The target is uracil phosphoribosyltransferase (UMP pyrophosphorylase) from Corallinophycidae.

Target sequence: MKLNIHILSHPIIQYLSSITKEKNLQSNIKNHTLKQLGLFLLYETMRNWLTTHKLTIKTINEHKSITIIDSKESYTIITNTNNNLSLIQELQYLLPKCDINFIPIKILDSINISSLNQIIEIINPYQKIIIISHNINTKYMLKLMLYLTDINNVKIQQIRLIAINCTTENLISISKTYPKLNVYTTGIEKNKKTP

Starting nanobody, numbered sequentially along the chain: EVQLVESGGGLVQPGRSLTLSCAASGFTFDYAIMGWYRQAPGKQRELVAAIIREITAYADSVKGRFTISRDNAKNSIYLQMNSLRPEDTALYYCALRFQPEGPPGPEAYDYWGQGTQVTVSS

A model of the two together, with the target as the first chain:
Amino acid sequence: MKLNIHILSHPIIQYLSSITKEKNLQSNIKNHTLKQLGLFLLYETMRNWLTTHKLTIKTINEHKSITIIDSKESYTIITNTNNNLSLIQELQYLLPKCDINFIPIKILDSINISSLNQIIEIINPYQKIIIISHNINTKYMLKLMLYLTDINNVKIQQIRLIAINCTTENLISISKTYPKLNVYTTGIEKNKKTP
Amino acid sequence: EVQLVESGGGLVQPGRSLTLSCAASGFTFDYAIMGWYRQAPGKQRELVAAIIREITAYADSVKGRFTISRDNAKNSIYLQMNSLRPEDTALYYCALRFQPEGPPGPEAYDYWGQGTQVTVSS
């Protein structure tokens, strides 16, 4: 079974990722490192997703060409905790239409789903969804994918998952149900056995 | 070959309960996505509930009233429908998809049952 896994092996990304794992870092430094890592992660994840146009500006003396991002597309960032705020804080300034949604696992587990449907804006074929977190919670991910795809009719091609870290068990579980989901990560850790 | 057989429909009064069953054969249940869809007269088929392993999802119109579950030993899923309303009147379908290759959502389901009618009226 094949999953579209993209390991971001650039030395700077690997370095920043390892810094974020240090337990003794001052929170200012950790947050700054996470902002940098979020930008690089988005950069790599968006490589073949962004549509750009060249505009030619004519002056008396010259033609200038500028590149703009297609404003017809919109982006939704979904994360499960505000602990991921530093990862996503600057991303909205790179994307022309971007909504940020915090959807905790408690909301996904509760009977009251109407707040989720109010938070997740109606999805169209041009809307692009980025799910981002430090680690993958498999239950959270599968439930969110059910609501996006089976409840709200979002195509898998509209969704990309970014996780700084993940386990082989995370990826196997997702791949058995969503083999076409694109997953971007800095590394895959060994599965942890339950106690 | 995959086959889905629904049962448990019928005529009930508003506020009462029904349990629908869907027996499945011809596949390994573990990572398949299964769901219940319904179609009211003159309307399009809509998702009611879906299940992967122990993970469930519900449409807003039924959340809190309906419960989807599965029994791996019997290769069956169930829909417990409580506090039924006249708006729940529909033909209920069991649906299954394995690893989705095409577009996501209701069109991605590979196999459908024949349907079981649920009618809620006084």

All structures and binding changes described here are computed predictions, not measurements.

The binder's Gln99 makes no steady contact, while its Pro104 rests on the target's Thr149, Val154, Lys155 and Ile156. Hypothetically, would Q99P+P104L, both in CDR3, make binding worse or better? Worse, by prediction, so the starting design remains the incumbent, the best so far and the base for further edits. The variant has no reliable placement on the target. Adding one proline and removing another may reshape the loop, though neither edit can be blamed alone.

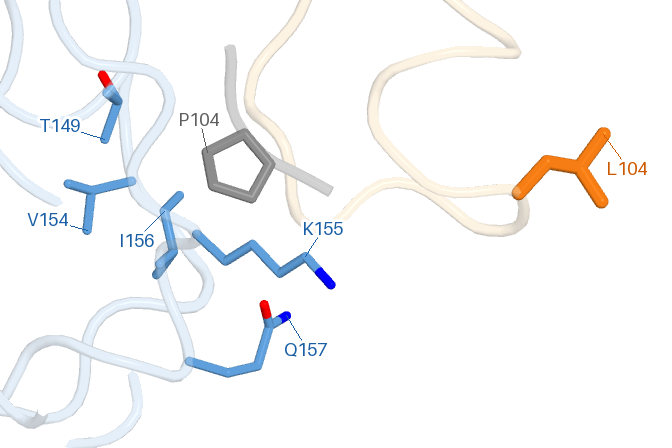
P104L overlaid on the earlier pose near target Thr149, Val154, Lys155 and Ile156, with the old side chain gray, the new one orange and target residues blue. Here and below, any dashes link polar atoms that lie close in one sampled model; the text counts only contacts that most of the models share.

Does E54L, which replaces a CDR2 glutamate with no steady target contact, weaken the interaction? Yes, it weakens the predicted interaction, and the incumbent stays. The variant's position is uncertain, and no lost glutamate contact explains the result. Leucine may simply be a poor fit for a loop position that faces water.

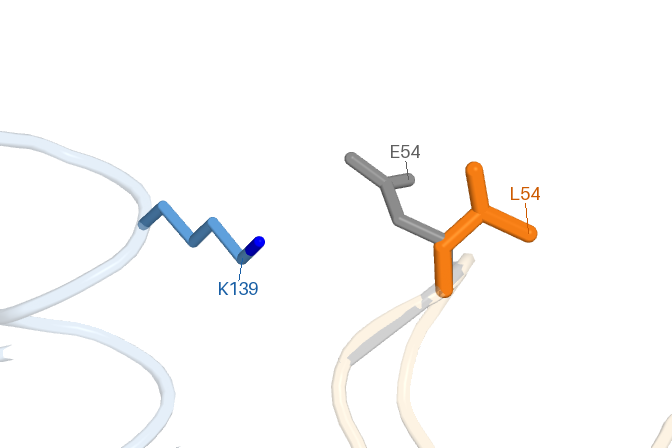
E54L shown with the target's Lys139.

In CDR1, Tyr31 lies against the target's Lys176 and makes a backbone hydrogen bond to Thr177. In CDR3, Tyr109 hydrogen-bonds to the target's Asp150. Does Y31H+Y109N strengthen or weaken the complex? It weakens the modelled complex, and no dependable arrangement emerges. Both replacements are shorter than tyrosine and may fall short of its partners, but their effects cannot be separated.

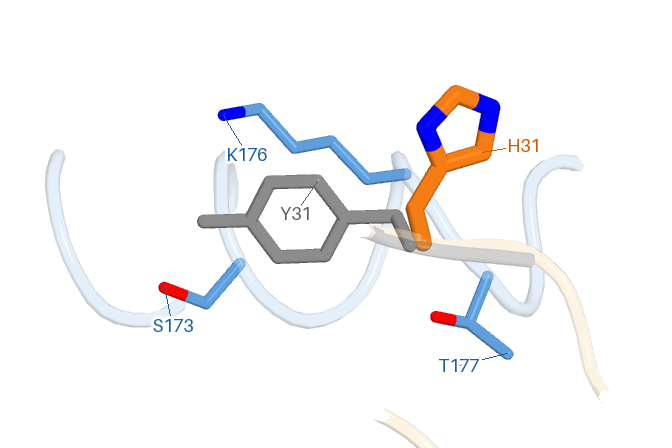
Y31H beside target Ser173, Lys176 and Thr177.

The binder's Ala57, in CDR2, nestles against the target's Leu146, Tyr147 and Ile151. Is A57Y harmful or helpful to the complex? Harmful, according to the prediction, which leaves the binding geometry unresolved. A hydrophobic patch might seem to invite an aromatic ring, but this one probably has room for a methyl group and too little for tyrosine.

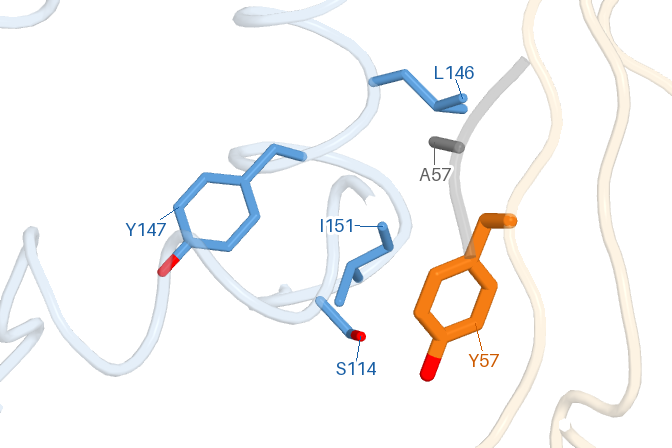
A57Y among target Leu146, Tyr147 and Ile151.

Is Y109K, which replaces the binder tyrosine hydrogen-bonded to the target's Asp150, harmful or helpful? Harmful, apparently: predicted binding falls, and the lysine's contacts cannot be established. Lysine could in principle form a salt bridge with aspartate, but opposite charges do not guarantee a gain. The rigid ring probably positions its hydrogen-bond donor better than a flexible chain can.

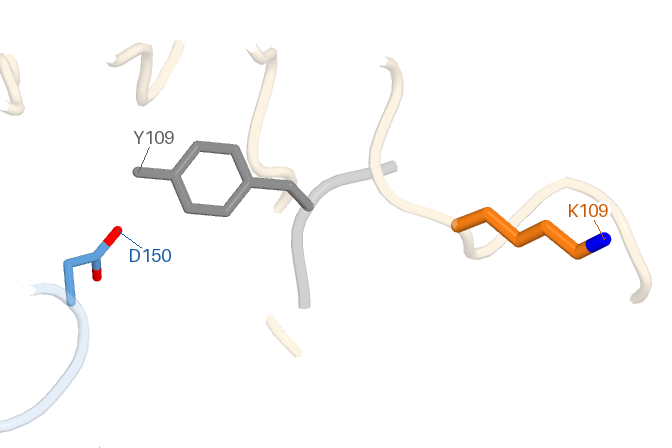
Y109K overlaid on the earlier pose, with target Asp150.

Within CDR3, Gly105 just grazes the target's Asn153, and Tyr109 bonds to the target's Asp150. Is the G105Y+Y109N variant a stronger binder than the incumbent? No, it is predicted to be weaker, with no clear docking position. Losing Tyr109 may be enough to account for this, although replacing glycine could also restrict the loop's backbone or crowd the interface.

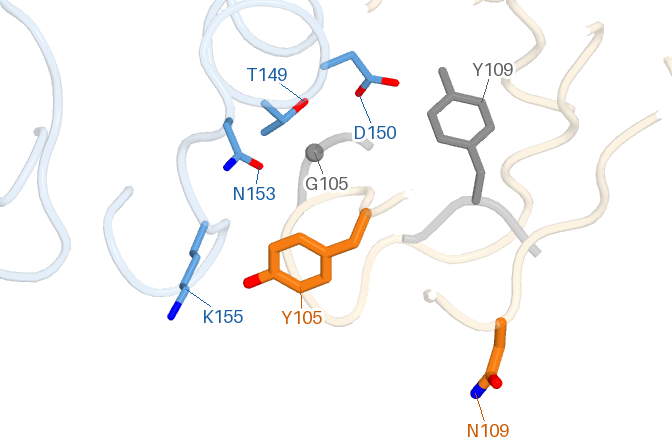
G105Y+Y109N overlaid on the earlier pose, near target Thr149, Asp150, Asn153 and Lys155.

The binder's Ala57 sits against target Leu146, Tyr147 and Ile151, while Pro100 in CDR3 brushes target Ile156, Thr177 and Pro179. Would A57Y+P100M make binding worse or better? Worse, as computed, and the new contacts are uncertain. Since A57Y is unfavorable alone, crowding at that position is a plausible cause, and this design says little about methionine at position 100.

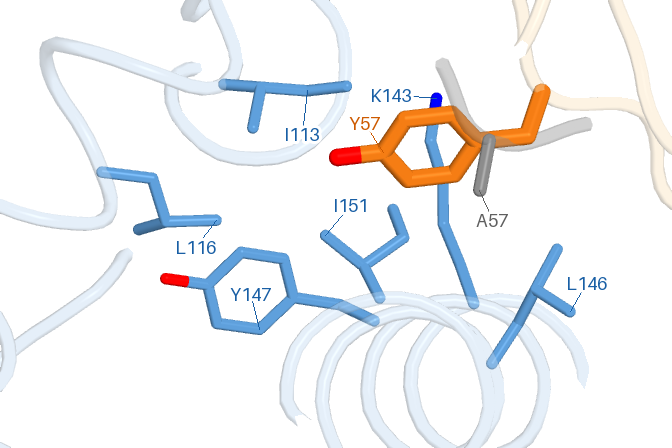
A57Y with target Ile113, Lys143, Leu146, Tyr147 and Ile151.

Does F29Y, at a CDR1 phenylalanine with no consistent target contact, weaken the interaction? No, the predicted interaction tightens, and this design becomes the incumbent. Tyr29 lightly touches the target's Lys176. Elsewhere, the binder's Tyr31 gains contact with target Ser173, while its Ile52 loses contact with target Thr177. The added hydroxyl may suit this polar edge and help CDR1 settle, with the ring's shape preserved.

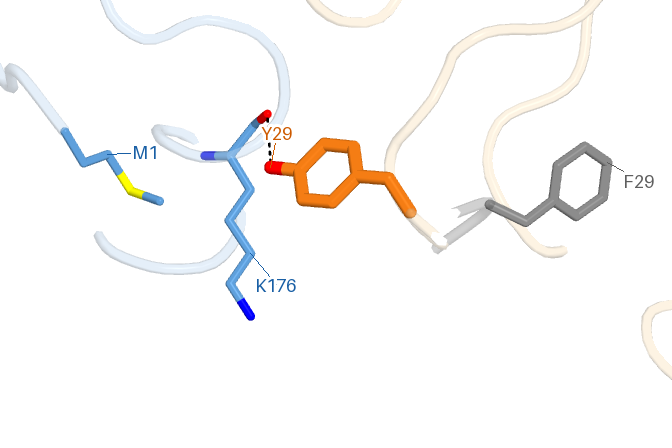
F29Y shown with target Met1 and Lys176.

The binder's Tyr31 now meets target Ser173 and Lys176 and keeps its backbone bond to Thr177. In CDR2, Ile55 lies against target Lys139, Leu142 and Lys143. Does Y31E+I55D strengthen or weaken the complex? It greatly weakens the predicted complex, leaving no trustworthy pose. Acids near lysines look attractive, but lysine also has a long hydrocarbon stem, and the original residues probably supply packing that small charged groups cannot replace.

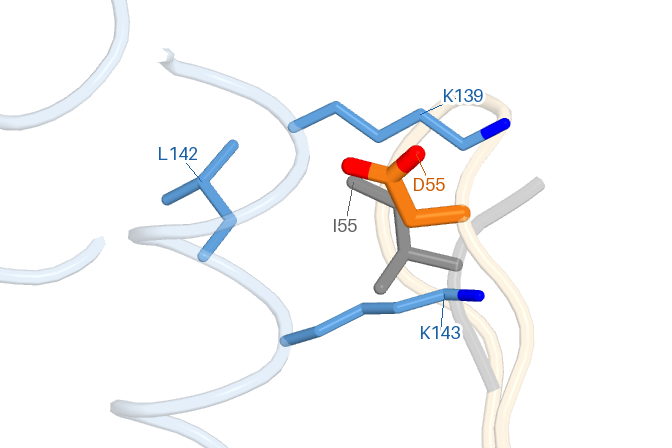
I55D beside target Lys139, Leu142 and Lys143.

While the binder's Ile55 covers target Lys139, Leu142 and Lys143, Arg97 in CDR3 forms a salt bridge with target Asp150. Is I55Y+R97H harmful or helpful to the complex? Very harmful, in the prediction, and the binder cannot be placed with confidence. Histidine is shorter than arginine and mostly neutral, so it is unlikely to keep the salt bridge. Tyrosine may also be too bulky for position 55.

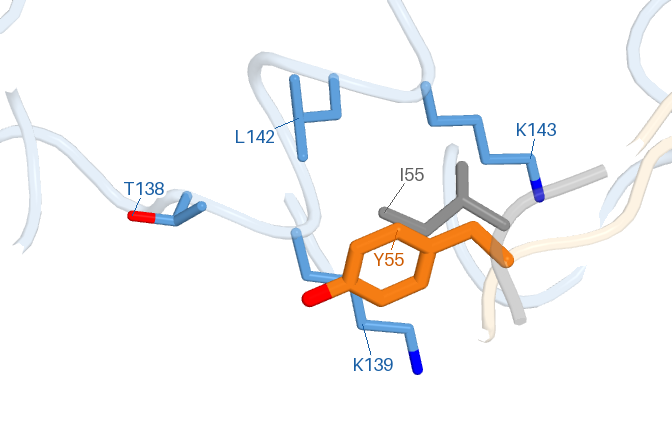
I55Y with target Thr138, Lys139, Leu142 and Lys143.

Arg53, in CDR2, has no lasting contact with the target. Is R53Q harmful or helpful? Very harmful, apparently: computed binding drops far below the incumbent's, and no reliable pose remains. Direct contacts do not explain this. The arginine might support the loop's shape or contribute a useful charge, so a residue without a target partner is not necessarily free to change.

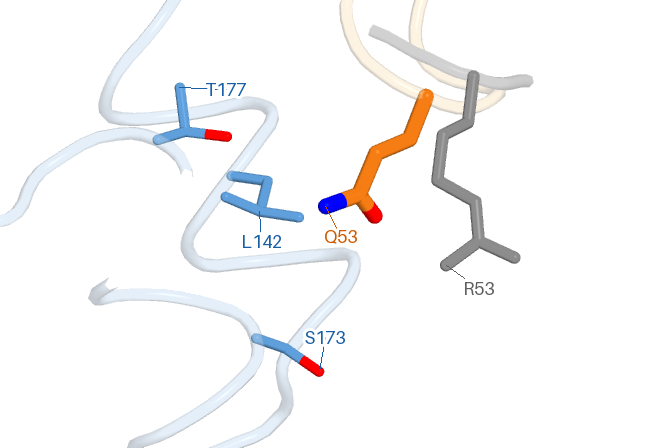
R53Q shown with target Leu142, Ser173 and Thr177.

The binder's Tyr31 engages target Ser173, Lys176 and Thr177, and its Pro100 now rests on target Ile156 and Tyr178. Is Y31S+P100E a stronger binder than the incumbent? No, it is expected to be far weaker, and its placement is unresolved. Serine gives up a broad aromatic surface, while glutamate brings charge to a largely hydrophobic spot. Either could be costly.

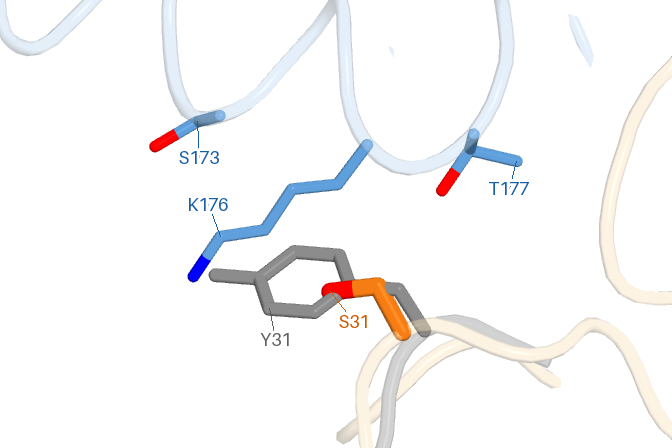
Y31S beside target Ser173, Lys176 and Thr177.

Ile33 in CDR1 contacts the target's Leu146, Thr177 and Tyr178, while Thr56 in CDR2 only skims the target's Lys143, Leu146 and Tyr147. Hypothetically, would I33V+T56D make binding worse or better? Far better, by prediction, and both edits join F29Y in the incumbent. Asp56 forms a salt bridge and a backbone hydrogen bond with target Lys143, while the smaller Val33 makes only light contact with target Leu146, Asp150 and Thr177. The new charge pair is an appealing explanation, but valine may also relieve crowding, and neither edit is tested alone.

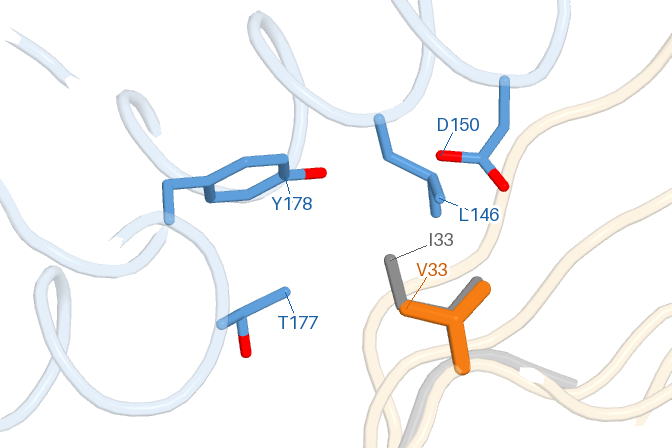
I33V among target Leu146, Asp150, Thr177 and Tyr178.

In this incumbent, Pro104 leans on the target's Asn153 and Lys155, and Tyr109 still bonds to the target's Asp150. Does P104H+Y109H weaken the interaction? Yes, it sharply weakens the modelled interaction, with no convincing pose from which to read contacts. Histidine lacks proline's backbone constraint and tyrosine's reach, so CDR3 may lose both its shape and a polar anchor.

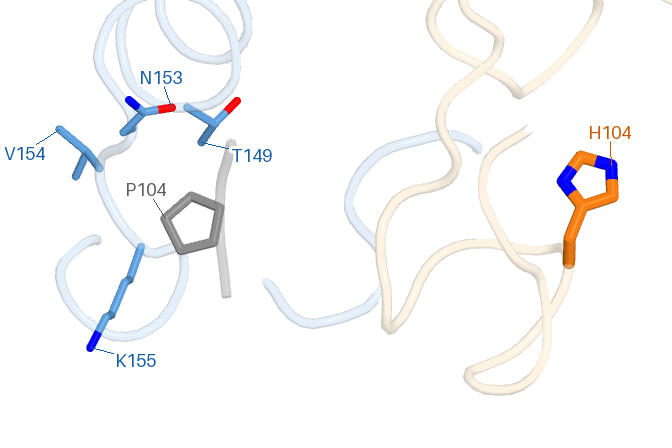
P104H overlaid on the earlier pose, near target Thr149, Asn153, Val154 and Lys155.

The binder's Arg97 and Tyr109 both hold the target's Asp150, by a salt bridge and a hydrogen bond respectively. Does R97K+Y109F strengthen or weaken the complex? It weakens the computed complex severely, and the geometry becomes uncertain. The edits look conservative, yet phenylalanine has no hydroxyl and lysine lacks arginine's flat, forked set of donors. Together they probably undo the grip on Asp150.

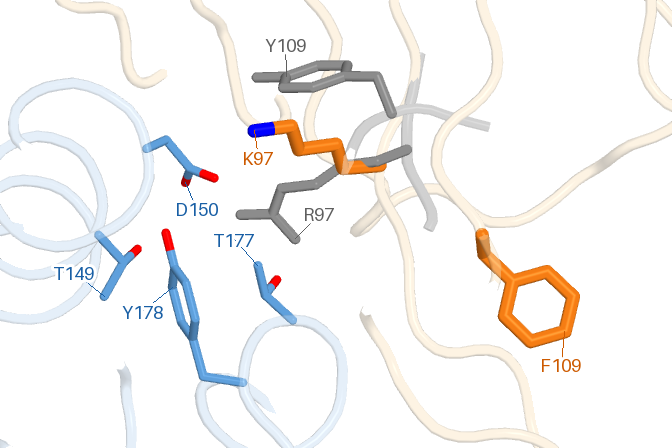
R97K+Y109F with target Thr149, Asp150, Thr177 and Tyr178.

Ile52 in CDR2 now touches the target's Leu146, and Pro100 in CDR3 touches the target's Ile156. Is I52L+P100Y harmful or helpful to the complex? Helpful, as predicted binding improves, and both edits enter the incumbent. Leu52 rests on target Leu142. Tyr100 lies against target Thr149, Ile156 and Tyr178, hydrogen-bonds to the backbone of Thr149 and Val154, and makes a backbone-to-backbone bond with Thr177. The binder also gains hydrogen bonds from Tyr31 to target Ser173 and from Arg97 to target Tyr178, and its Glu101 meets target Pro179. Tyrosine offers a ring, a hydroxyl and a backbone NH that proline lacks, which plausibly helps, though leucine's share is unknown.

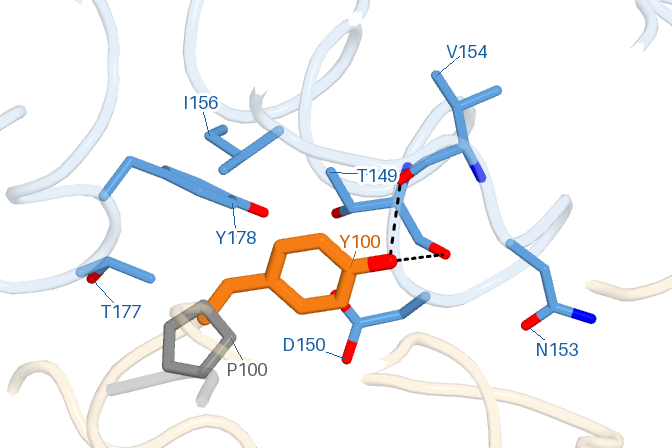
P100Y among target Thr149, Val154, Ile156, Thr177 and Tyr178.

In CDR2, Leu52 sits on the target's Leu142, and Tyr58 makes glancing contact with the target's Tyr147 and Ile151. Is L52Q+Y58W harmful or helpful? Harmful, apparently: predicted binding declines, and the incumbent stays. Gln52 hydrogen-bonds to target Thr177, Trp58 meets target Asn112, and the binder's Ala57 reaches target Ile113. However, its Ala50 loses target Leu146, and its Asp56 loses both the salt bridge and the backbone bond to target Lys143. The new contacts seem to come with a shift in CDR2 that sacrifices more valuable ones.

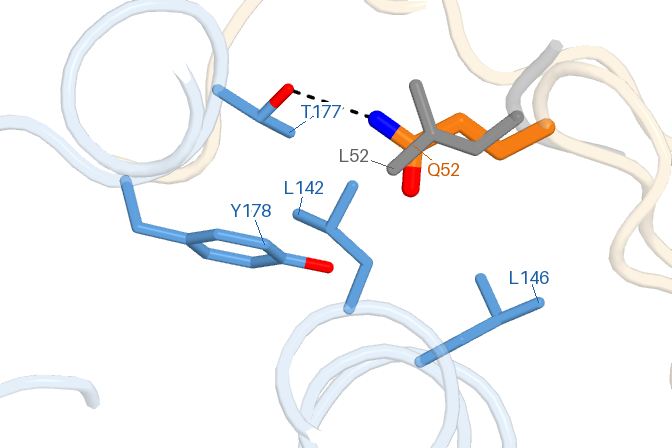
L52Q with target Leu142, Leu146, Thr177 and Tyr178.

The best design overall carries F29Y+I33V+I52L+T56D+P100Y. It has a confidently modelled interface and is predicted to bind far better than the starting nanobody.

Final sequence: EVQLVESGGGLVQPGRSLTLSCAASGFTYDYAVMGWYRQAPGKQRELVAAILREIDAYADSVKGRFTISRDNAKNSIYLQMNSLRPEDTALYYCALRFQYEGPPGPEAYDYWGQGTQVTVSS

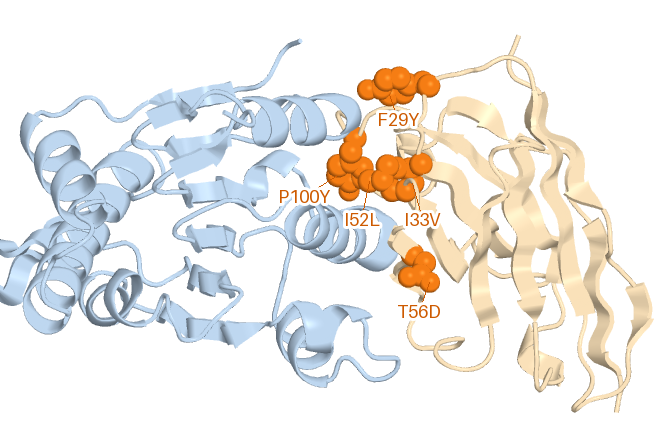
The whole final complex, with the target pale blue, the binder pale orange and the side chains that differ from the start as orange spheres.

The predictions favor a binder that covers the target's Leu142, Leu146, Tyr147 and Ile151 with small or medium hydrophobic side chains, here Val33, Leu47, Ala50, Leu52, Ile55 and Ala57. Around that patch they favor well-placed polar partners: the binder's Asp56 for target Lys143, and its Arg97 and Tyr109 for target Asp150. Tyrosines suit sites that offer both packing and hydrogen bonding, with binder Tyr29 and Tyr31 along target Ser173, Lys176 and Thr177, and binder Tyr100 among target Thr149, Ile156 and Tyr178. Of the retained edits, only F29Y shows its benefit in isolation.

The predictions disfavor a bulky ring at binder position 57, lysine at 109, and the replacements tried for Arg53 and Glu54, even though those two lack steady target contacts. Paired edits suggest, less directly, keeping the binder's Tyr31, Ile55, Arg97 and Pro104, and avoiding new contacts that come at the expense of the salt bridge to the target's Lys143.